# Mutating an antibody Fv against a Campylobacter concisus HicA toxin

Target, a HicA family toxin from a type II toxin-antitoxin system: MPYEDRVDKLVKKIRKSIKNVRFDDLKKILEAIGYDCIKRNTGSHHTFRKEGHLPLVIPKANPVNPAYVRIVLEVYDNHTSL

Starting Fv: VH: QVQLVQSGAEVKKPGSSVKVSCKASGGTFRNYTYSWVRQAPGQGLEWMGSIRPRRGTTNYAQKFQGRVTITADESTSTAYMELSSLRSEDTAVYYCARRYIIALLHWGQGTLVTVSS VL: DIQMTQSPSSVSASVGDRVTITCRASQGSDIFANWYQQKPGKAPKLLIYAASNLLSGVPSRFSGSGSGTDFTLTISSLQPEDFATYYCQQNDKPITFGQGTKVEIK

Predicted starting complex, target first:
Amino acid sequence: MPYEDRVDKLVKKIRKSIKNVRFDDLKKILEAIGYDCIKRNTGSHHTFRKEGHLPLVIPKANPVNPAYVRIVLEVYDNHTSL
Amino acid sequence: QVQLVQSGAEVKKPGSSVKVSCKASGGTFRNYTYSWVRQAPGQGLEWMGSIRPRRGTTNYAQKFQGRVTITADESTSTAYMELSSLRSEDTAVYYCARRYIIALLHWGQGTLVTVSS
Amino acid sequence: DIQMTQSPSSVSASVGDRVTITCRASQGSDIFANWYQQKPGKAPKLLIYAASNLLSGVPSRFSGSGSGTDFTLTISSLQPEDFATYYCQQNDKPITFGQGTKVEIK
Repeated sequence: MPYEDRVDKLVKKIRKSIKNVRFDDLKKILEAIGYDCIKRNTGSHHTFRKEGHLPLVIPKANPVNPAYVRIVLEVYDNHTSL
Repeated sequence: QVQLVQSGAEVKKPGSSVKVSCKASGGTFRNYTYSWVRQAPGQGLEWMGSIRPRRGTTNYAQKFQGRVTITADESTSTAYMELSSLRSEDTAVYYCARRYIIALLHWGQGTLVTVSS
Repeated sequence: DIQMTQSPSSVSASVGDRVTITCRASQGSDIFANWYQQKPGKAPKLLIYAASNLLSGVPSRFSGSGSGTDFTLTISSLQPEDFATYYCQQNDKPITFGQGTKVEIK
């Protein structure tokens, strides 16, 4: 629960508007629920991994495409009990 | 291990209703979206609707609006799909599937529903 | 609603051939396609999620690509066990599937 508390205000803000979301905000959310960010030599895309979960590949862009914001919000919801 | 186990095959008459169950194990039932997808013999996959048990939020395909009801029981970790006013065209295998990220990762074994007079 | 149109409806190919299946969305710019394999009498099996991500345990001969409205599943060297029907699926509201592509091994 401590990880979810760290980003709860950020998630609530993003739910109100998924446009103009920064990559670092999504990274904070995913790291707070236990994902590790793994950089690759091949460019702008960042891979987020968590044992027992499907990896997420998200391009580093500002703003991030809303399709990726929706994915991160769903993953957050899958990890939170409330 | 996530596992979805569906109720058994059913034979129904036109005009009746059918209710198929999907019992989930593994993971937190209320946190995921469960979809129902059917497949008529020799045909493709057809999404019918979904539910997120946490709030009971449902979405239905327009084709089934008014005939389908999707529910969930958190105490038994079971999702249900009820289809009313059955016709012969409703003969199909009915699958439940759990959404993971943006895809349907976990599928039940399917439930054959045969509608015949 | 977003319609997903697959092409071709069927393909007959030899072991070792490269097979390409395409899927086009009728609209949308912020969608992803997922790809499923289904063998007779079995539930569909996820192969690729979010256009290009290969599910663990799926052979590396399978790959996905595409963005916007055009998506592609490729089997780089067809094997006998790849005889199946393949479906694309877009993840927006409502969820819709392509009509399927049957792959037959000669």

The site combines helical target residues between P66 and H79 with the H53–V57 stretch, Y35 and the T80–L82 tail. It offers nonpolar side chains, such as L54 and I71, alongside the charged R70, E74 and D77.

Binder residues are marked HC (heavy chain) or LC (light chain), and unmarked residues belong to the target. Numbering is sequential along each chain and follows no antibody scheme. All structures and outcomes are model predictions, so experiments could tell a different story. Each step is compared with the working design, the best one so far.

## 1. HC Y32→A

HC Y32, in CDR-H1, rests against target N78. The prediction is that cutting it back to alanine weakens binding, so the starting Fv remains the working design.

The variant cannot be placed reliably on the target, which leaves its contacts unknown. A methyl group is probably too small to replace the ring against N78.

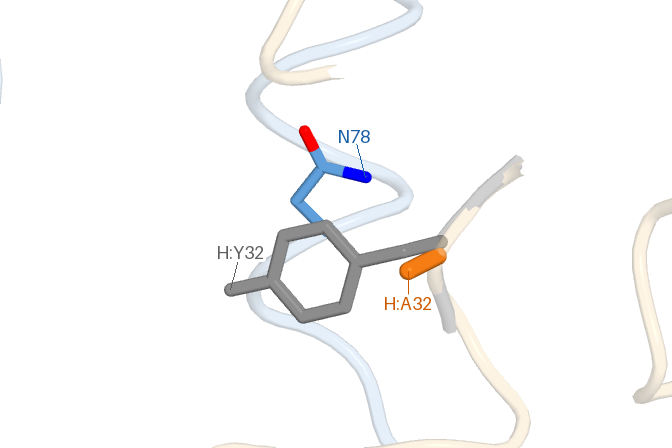
HC Y32→A near target N78, with the variant laid onto the earlier pose, the old side chain in gray, the new one in orange and the target in blue. Throughout, dashed lines are the polar contacts of just the one model drawn; some don't hold up in repeat predictions, and the text doesn't count them.

## 2. LC L55→A and LC D92→S

LC L55, in CDR-L2, lies against target L54, while LC D92, in CDR-L3, has no consistent partner. What the pair does, basically, is boost predicted binding, and both mutations enter the working design.

The alanine only grazes L54, and the serine also lacks a partner. Elsewhere, HC R52 gains a salt bridge to D77, and HC R54 loses a hydrogen bond to the S81 backbone. The new bridge may help, but the local contacts do not explain the gain.

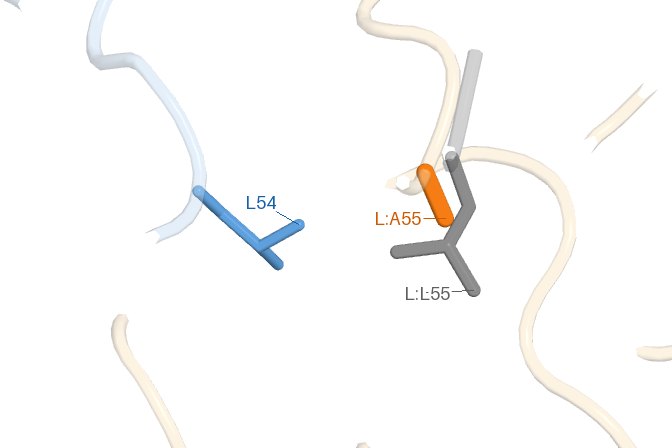
LC L55→A beside target L54.

## 3. HC Y32→Q, HC I101→L and LC D30→E

HC Y32 contacts N78, HC I101 in CDR-H3 sits against L54 and L56, and LC D30 in CDR-L1 meets A67. Under these mutations, the interface is expected to become far weaker, and none is kept.

No trustworthy pose emerges. Losing the ring at HC 32 is a plausible cause, as in step 1, but the altered branching at HC 101 or the longer acid at LC 30 could also contribute.

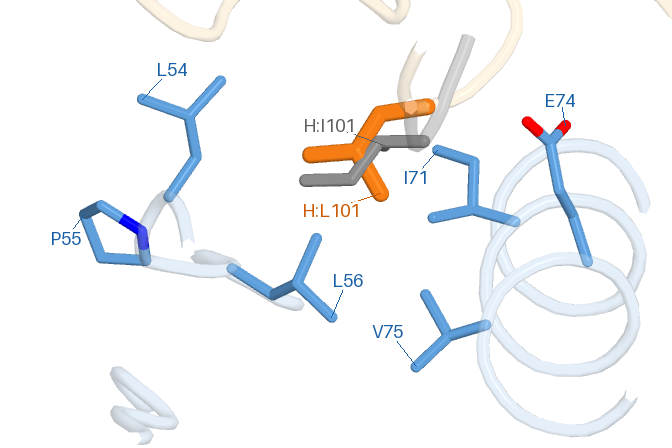
HC I101→L among target L54, P55, L56, I71, E74 and V75.

## 4. HC R99→Y

HC R99, in CDR-H3, presses against E74 and forms a salt bridge with it. Putting tyrosine here should, by the model, make binding weaker, so the working design is unchanged.

The tyrosine hardly reaches E74, and the pose shifts. HC I101 picks up V75 and LC D30 picks up R70, but hydrogen bonds from HC R30 to S81 and from HC N31 to N78 disappear. A bulky, rigid ring may fit poorly here and disturb the hold of CDR-H1.

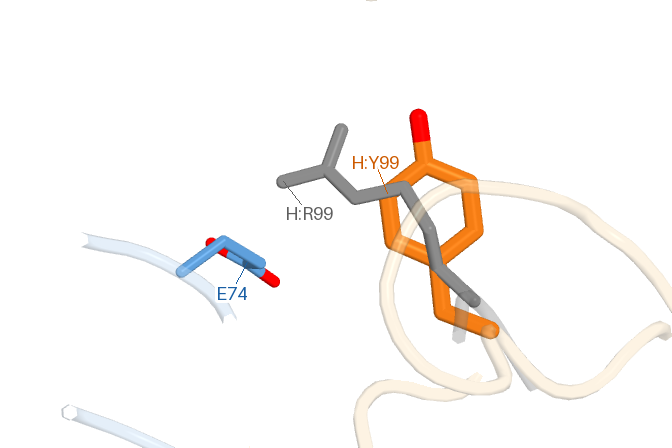
HC R99→Y next to target E74.

## 5. HC I102→L

HC I102, in CDR-H3, contacts I71. With leucine in its place, the Fv is predicted to be a far better binder, and it becomes the working design.

The leucine lies across R70, I71 and E74, and its backbone hydrogen-bonds to E74. HC Y100 gains a hydrogen bond to Y35 and contact with N78, while HC R54 settles against S81. Moving the side-chain branch one carbon away from the backbone probably lets the loop seat more closely on the helix.

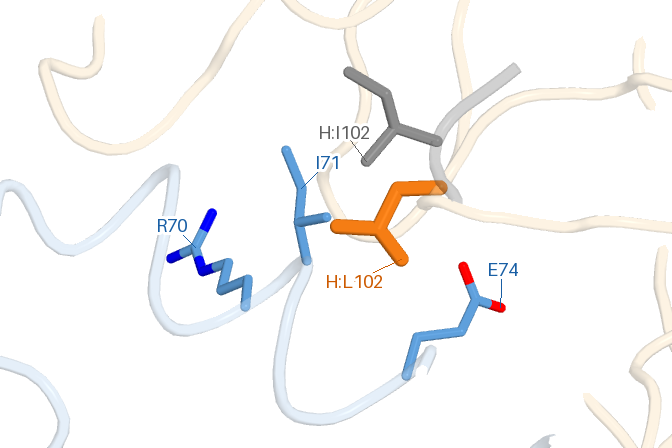
HC I102→L with target R70, I71 and E74.

## 6. HC Y32→F

HC Y32 still leans on N78, and phenylalanine removes only its hydroxyl. The computed expectation is that binding is essentially unchanged, and tyrosine stays.

Phenylalanine preserves the N78 contact. Set beside the alanine result, this suggests that the ring matters and the hydroxyl is dispensable.

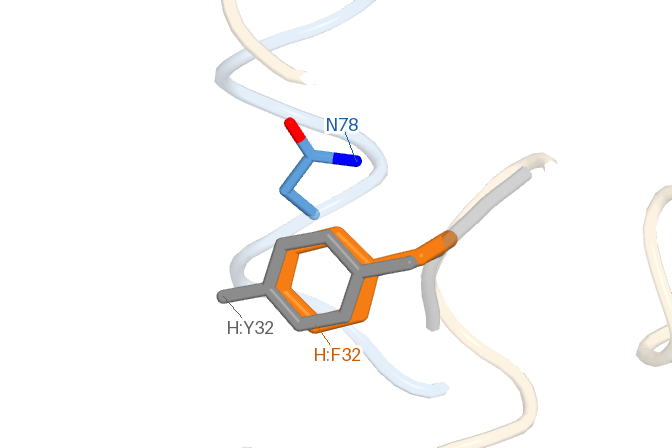
HC Y32→F beside target N78.

## 7. HC L102→F, LC D30→G and LC A55→V

HC L102 spans R70, I71 and E74. LC D30 now forms a salt bridge with K19, touches P66 and hydrogen-bonds to R70 through its backbone, while LC A55 grazes L54. The net effect is to reduce predicted binding, so all three are dropped.

Phenylalanine retains the leucine's contacts. Glycine merely brushes N65, P66, A67 and R70, and valine finds no regular partner. HC Y100 gains L54, and HC R30 loses its bond to S81. The lost aspartate interactions are a reasonable suspect, though this step cannot isolate them.

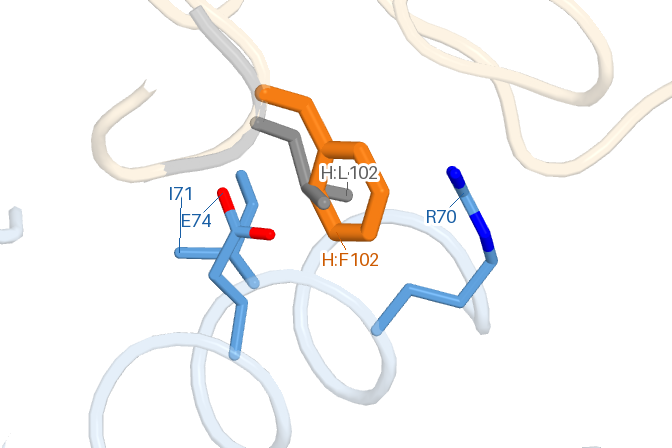
HC L102→F with target R70, I71 and E74.

## 8. HC Y100→T and LC A50→L

HC Y100, in CDR-H3, hydrogen-bonds to Y35 and nestles against H53, V75 and N78. LC A50, in CDR-L2, just reaches I71. With these mutations, the modelled interface becomes far weaker, and neither is kept.

The pose is too uncertain to read. Threonine presumably cannot span the surface that tyrosine covers, and the larger leucine may also crowd the area near I71.

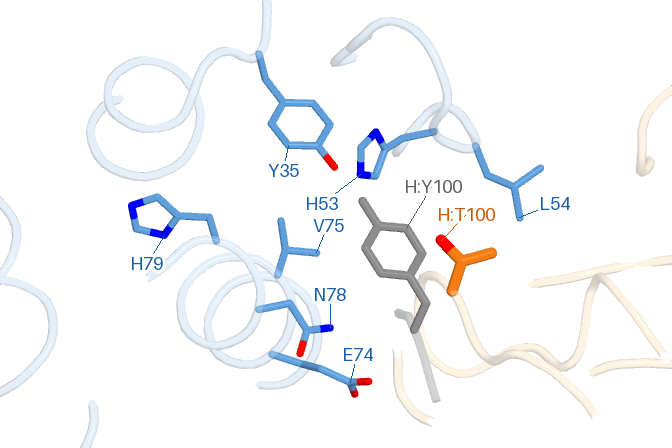
HC Y100→T among target Y35, H53, L54, E74, V75, N78 and H79.

## 9. LC N53→S

LC N53, in CDR-L2, makes glancing contact with V57. Swapping in serine is expected to make binding no different, so asparagine remains.

Serine touches V57 just as lightly. Neither small polar side chain seems to contribute much in this setting.

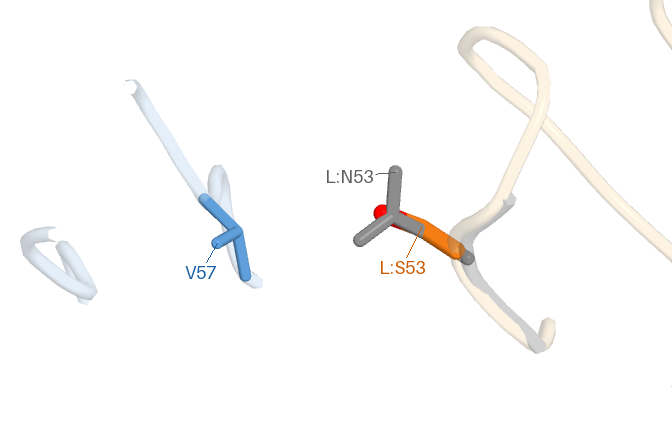
LC N53→S near target V57.

## 10. LC I31→T

LC I31, in CDR-L1, skims A67 and R70. With threonine here, the Fv is predicted to be on par with the working design, which stands.

Threonine makes fuller contact with R70, but HC R52 stops packing against D77 and HC R54 loses a hydrogen bond to the L82 backbone. These changes may offset one another.

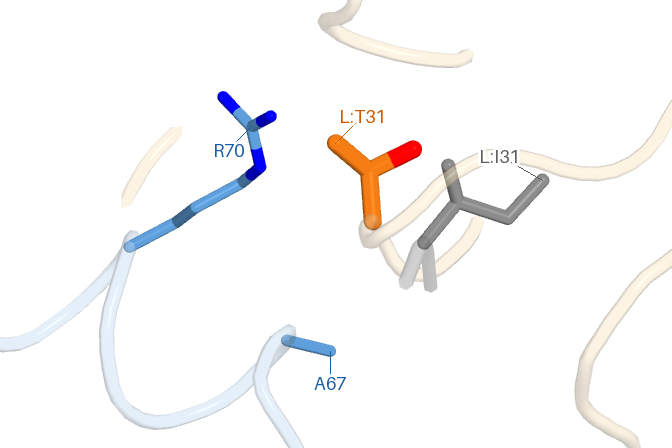
LC I31→T with target A67 and R70.

## 11. LC I31→V

The same LC I31, in light contact with A67 and R70, is shortened by one carbon. The model's guess is that this leaves binding about the same, and isoleucine stays.

Valine grazes only A67, and LC D30 loses its backbone bond to R70. With threonine and valine both tolerated, this position appears peripheral.

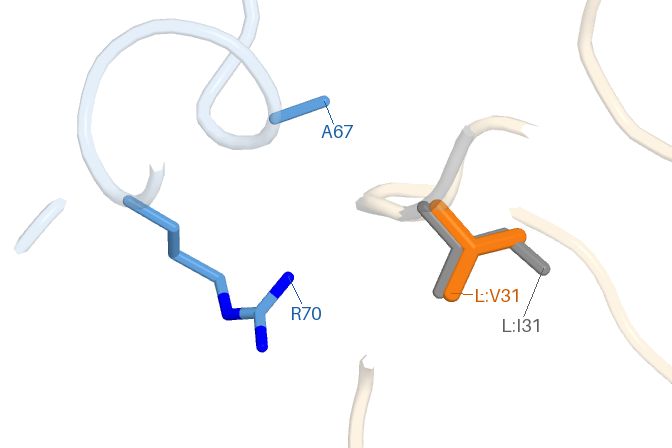
LC I31→V with target A67 and R70.

## 12. HC T28→I and HC R55→Y

HC T28, in CDR-H1, has no lasting target contact, and HC R55, in CDR-H2, brushes L82. The pair basically leaves predicted binding as it was and is not carried forward.

Isoleucine just reaches T80, tyrosine has no stable partner, and HC R54 stops resting on S81. Both positions probably lie too far out for added nonpolar surface to be buried.

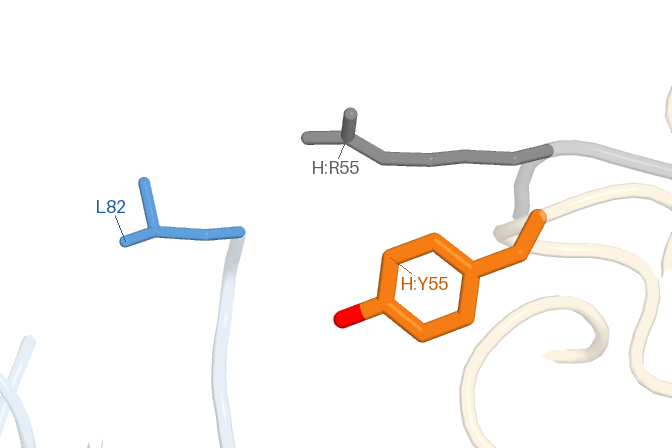
HC R55→Y near target L82.

## 13. HC R55→Q, HC R99→S and LC F32→L

HC R55 brushes L82, HC R99 holds its salt bridge to E74, and LC F32 in CDR-L1 covers A67, Y68 and I71. Under these mutations, the interface is predicted to become stronger, and all three join the working design.

Glutamine makes no consistent contact, serine lightly touches E74 and N78, and leucine keeps A67 and Y68. LC N53 closes onto V57, while HC R30 and HC R54 lose contacts with S81 and HC R52 loses packing against D77.

These contacts, mostly losses, do not explain the improvement. Smaller side chains may ease crowding, but no single mutation can be credited. The E74 salt bridge looks dispensable here, which supports bulk as the problem in step 4.

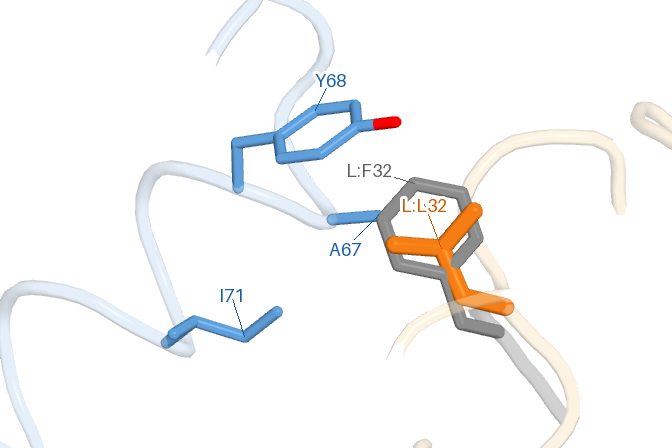
LC F32→L with target A67, Y68 and I71.

## 14. HC R54→K and HC S99→T

HC R54, in CDR-H2, hydrogen-bonds to the backbone of T80 and L82, and HC S99 skims E74 and N78. Adding these mutations should make modelled binding no different, so neither is adopted.

Lysine forms a salt bridge with D77, hydrogen-bonds to D77 and T80, and rests on S81. Threonine behaves like serine. HC R30 regains its S81 bond, and HC Y100 loses H79. This end of the target seems to accept either long, positive hydrogen-bond donor.

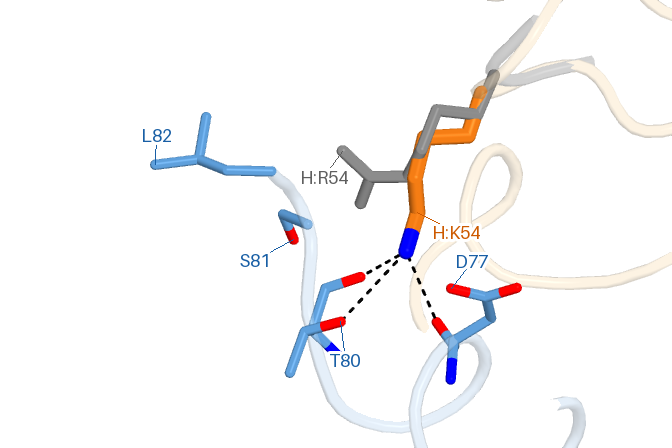
HC R54→K with target D77, T80, S81 and L82.

## 15. HC R52→F, HC R54→F and LC L32→I

HC R52, in CDR-H2, pairs with D77 but also sits near the like-charged target R15. HC R54 bonds to the tail backbone, and LC L32 contacts A67 and Y68. The variant is predicted to be a poorer binder than the working design and is set aside.

The phenylalanines lie against D77 and L82 respectively, and isoleucine keeps the leucine's partners. HC N31 gains a hydrogen bond to the D77 backbone and HC S99 gains one to E74, while HC Y100 loses H79. Losing the arginines' polar interactions probably outweighs any relief from repulsion by R15.

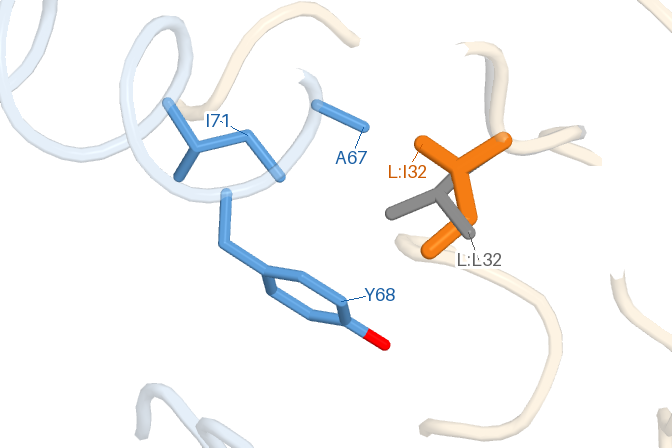
LC L32→I with target A67, Y68 and I71.

## 16. HC I101→L and LC Y49→M

HC I101 now bridges L54 and I71. The framework residue LC Y49 lies against L54 and hydrogen-bonds to the P55 backbone. The prediction is that these mutations greatly weaken binding, and neither is kept.

Leucine contacts I71 and V75 but leaves L54, and methionine keeps L54 without bonding to P55. HC Y100 gains L54, while HC L102 loses its backbone bond to E74. Both variants with leucine at HC 101 fare very badly, hinting that isoleucine's shape positions the loop, though that mutation is never tested alone.

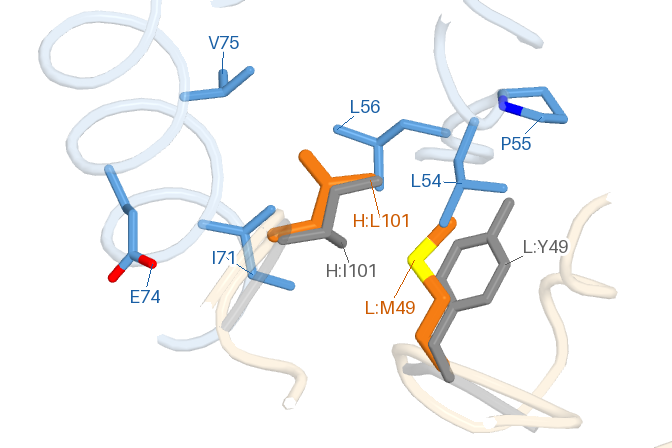
HC I101→L and LC Y49→M among target L54, P55, L56, I71, E74 and V75.

## The resulting design

The best design overall comes from step 13 and is predicted to bind far better than the start. It carries HC R55→Q, HC R99→S, HC I102→L, LC F32→L, LC L55→A and LC D92→S.

Final Fv: VH: QVQLVQSGAEVKKPGSSVKVSCKASGGTFRNYTYSWVRQAPGQGLEWMGSIRPRQGTTNYAQKFQGRVTITADESTSTAYMELSSLRSEDTAVYYCARSYILALLHWGQGTLVTVSS VL: DIQMTQSPSSVSASVGDRVTITCRASQGSDILANWYQQKPGKAPKLLIYAASNLASGVPSRFSGSGSGTDFTLTISSLQPEDFATYYCQQNSKPITFGQGTKVEIK

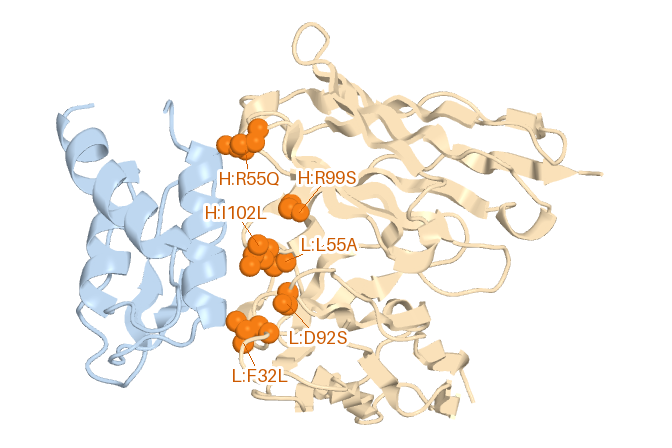
The whole final complex, with the target in pale blue, the binder in pale orange and side chains that differ from the start as orange spheres.

## What this target wants

The predictions favor a closely fitted, largely nonpolar CDR-H3. Leucine at HC 102, across R70, I71 and E74, is the only gain traced to a single mutation. Beside it, they favor isoleucine at HC 101 between L54 and I71, and tyrosine at HC 100 reaching Y35, although that evidence comes from combined mutations.

Around this core, the favored designs keep an aromatic ring at HC 32 against N78, arginine at HC 52 for D77, and arginine or lysine at HC 54 for the tail. They also retain the hydrogen bonds from HC N31 to N78 and from LC Y49 to P55, with aspartate at LC 30 and a nonpolar residue at LC 32. Serine or threonine suffices at HC 99, while HC 28, HC 55, LC 31 and LC 53 tolerate the changes tried.

The predictions argue against removing the ring at HC 32 or adding one at HC 99 and, less directly, against trading the polar contacts with D77, P55 and the tail for nonpolar packing alone.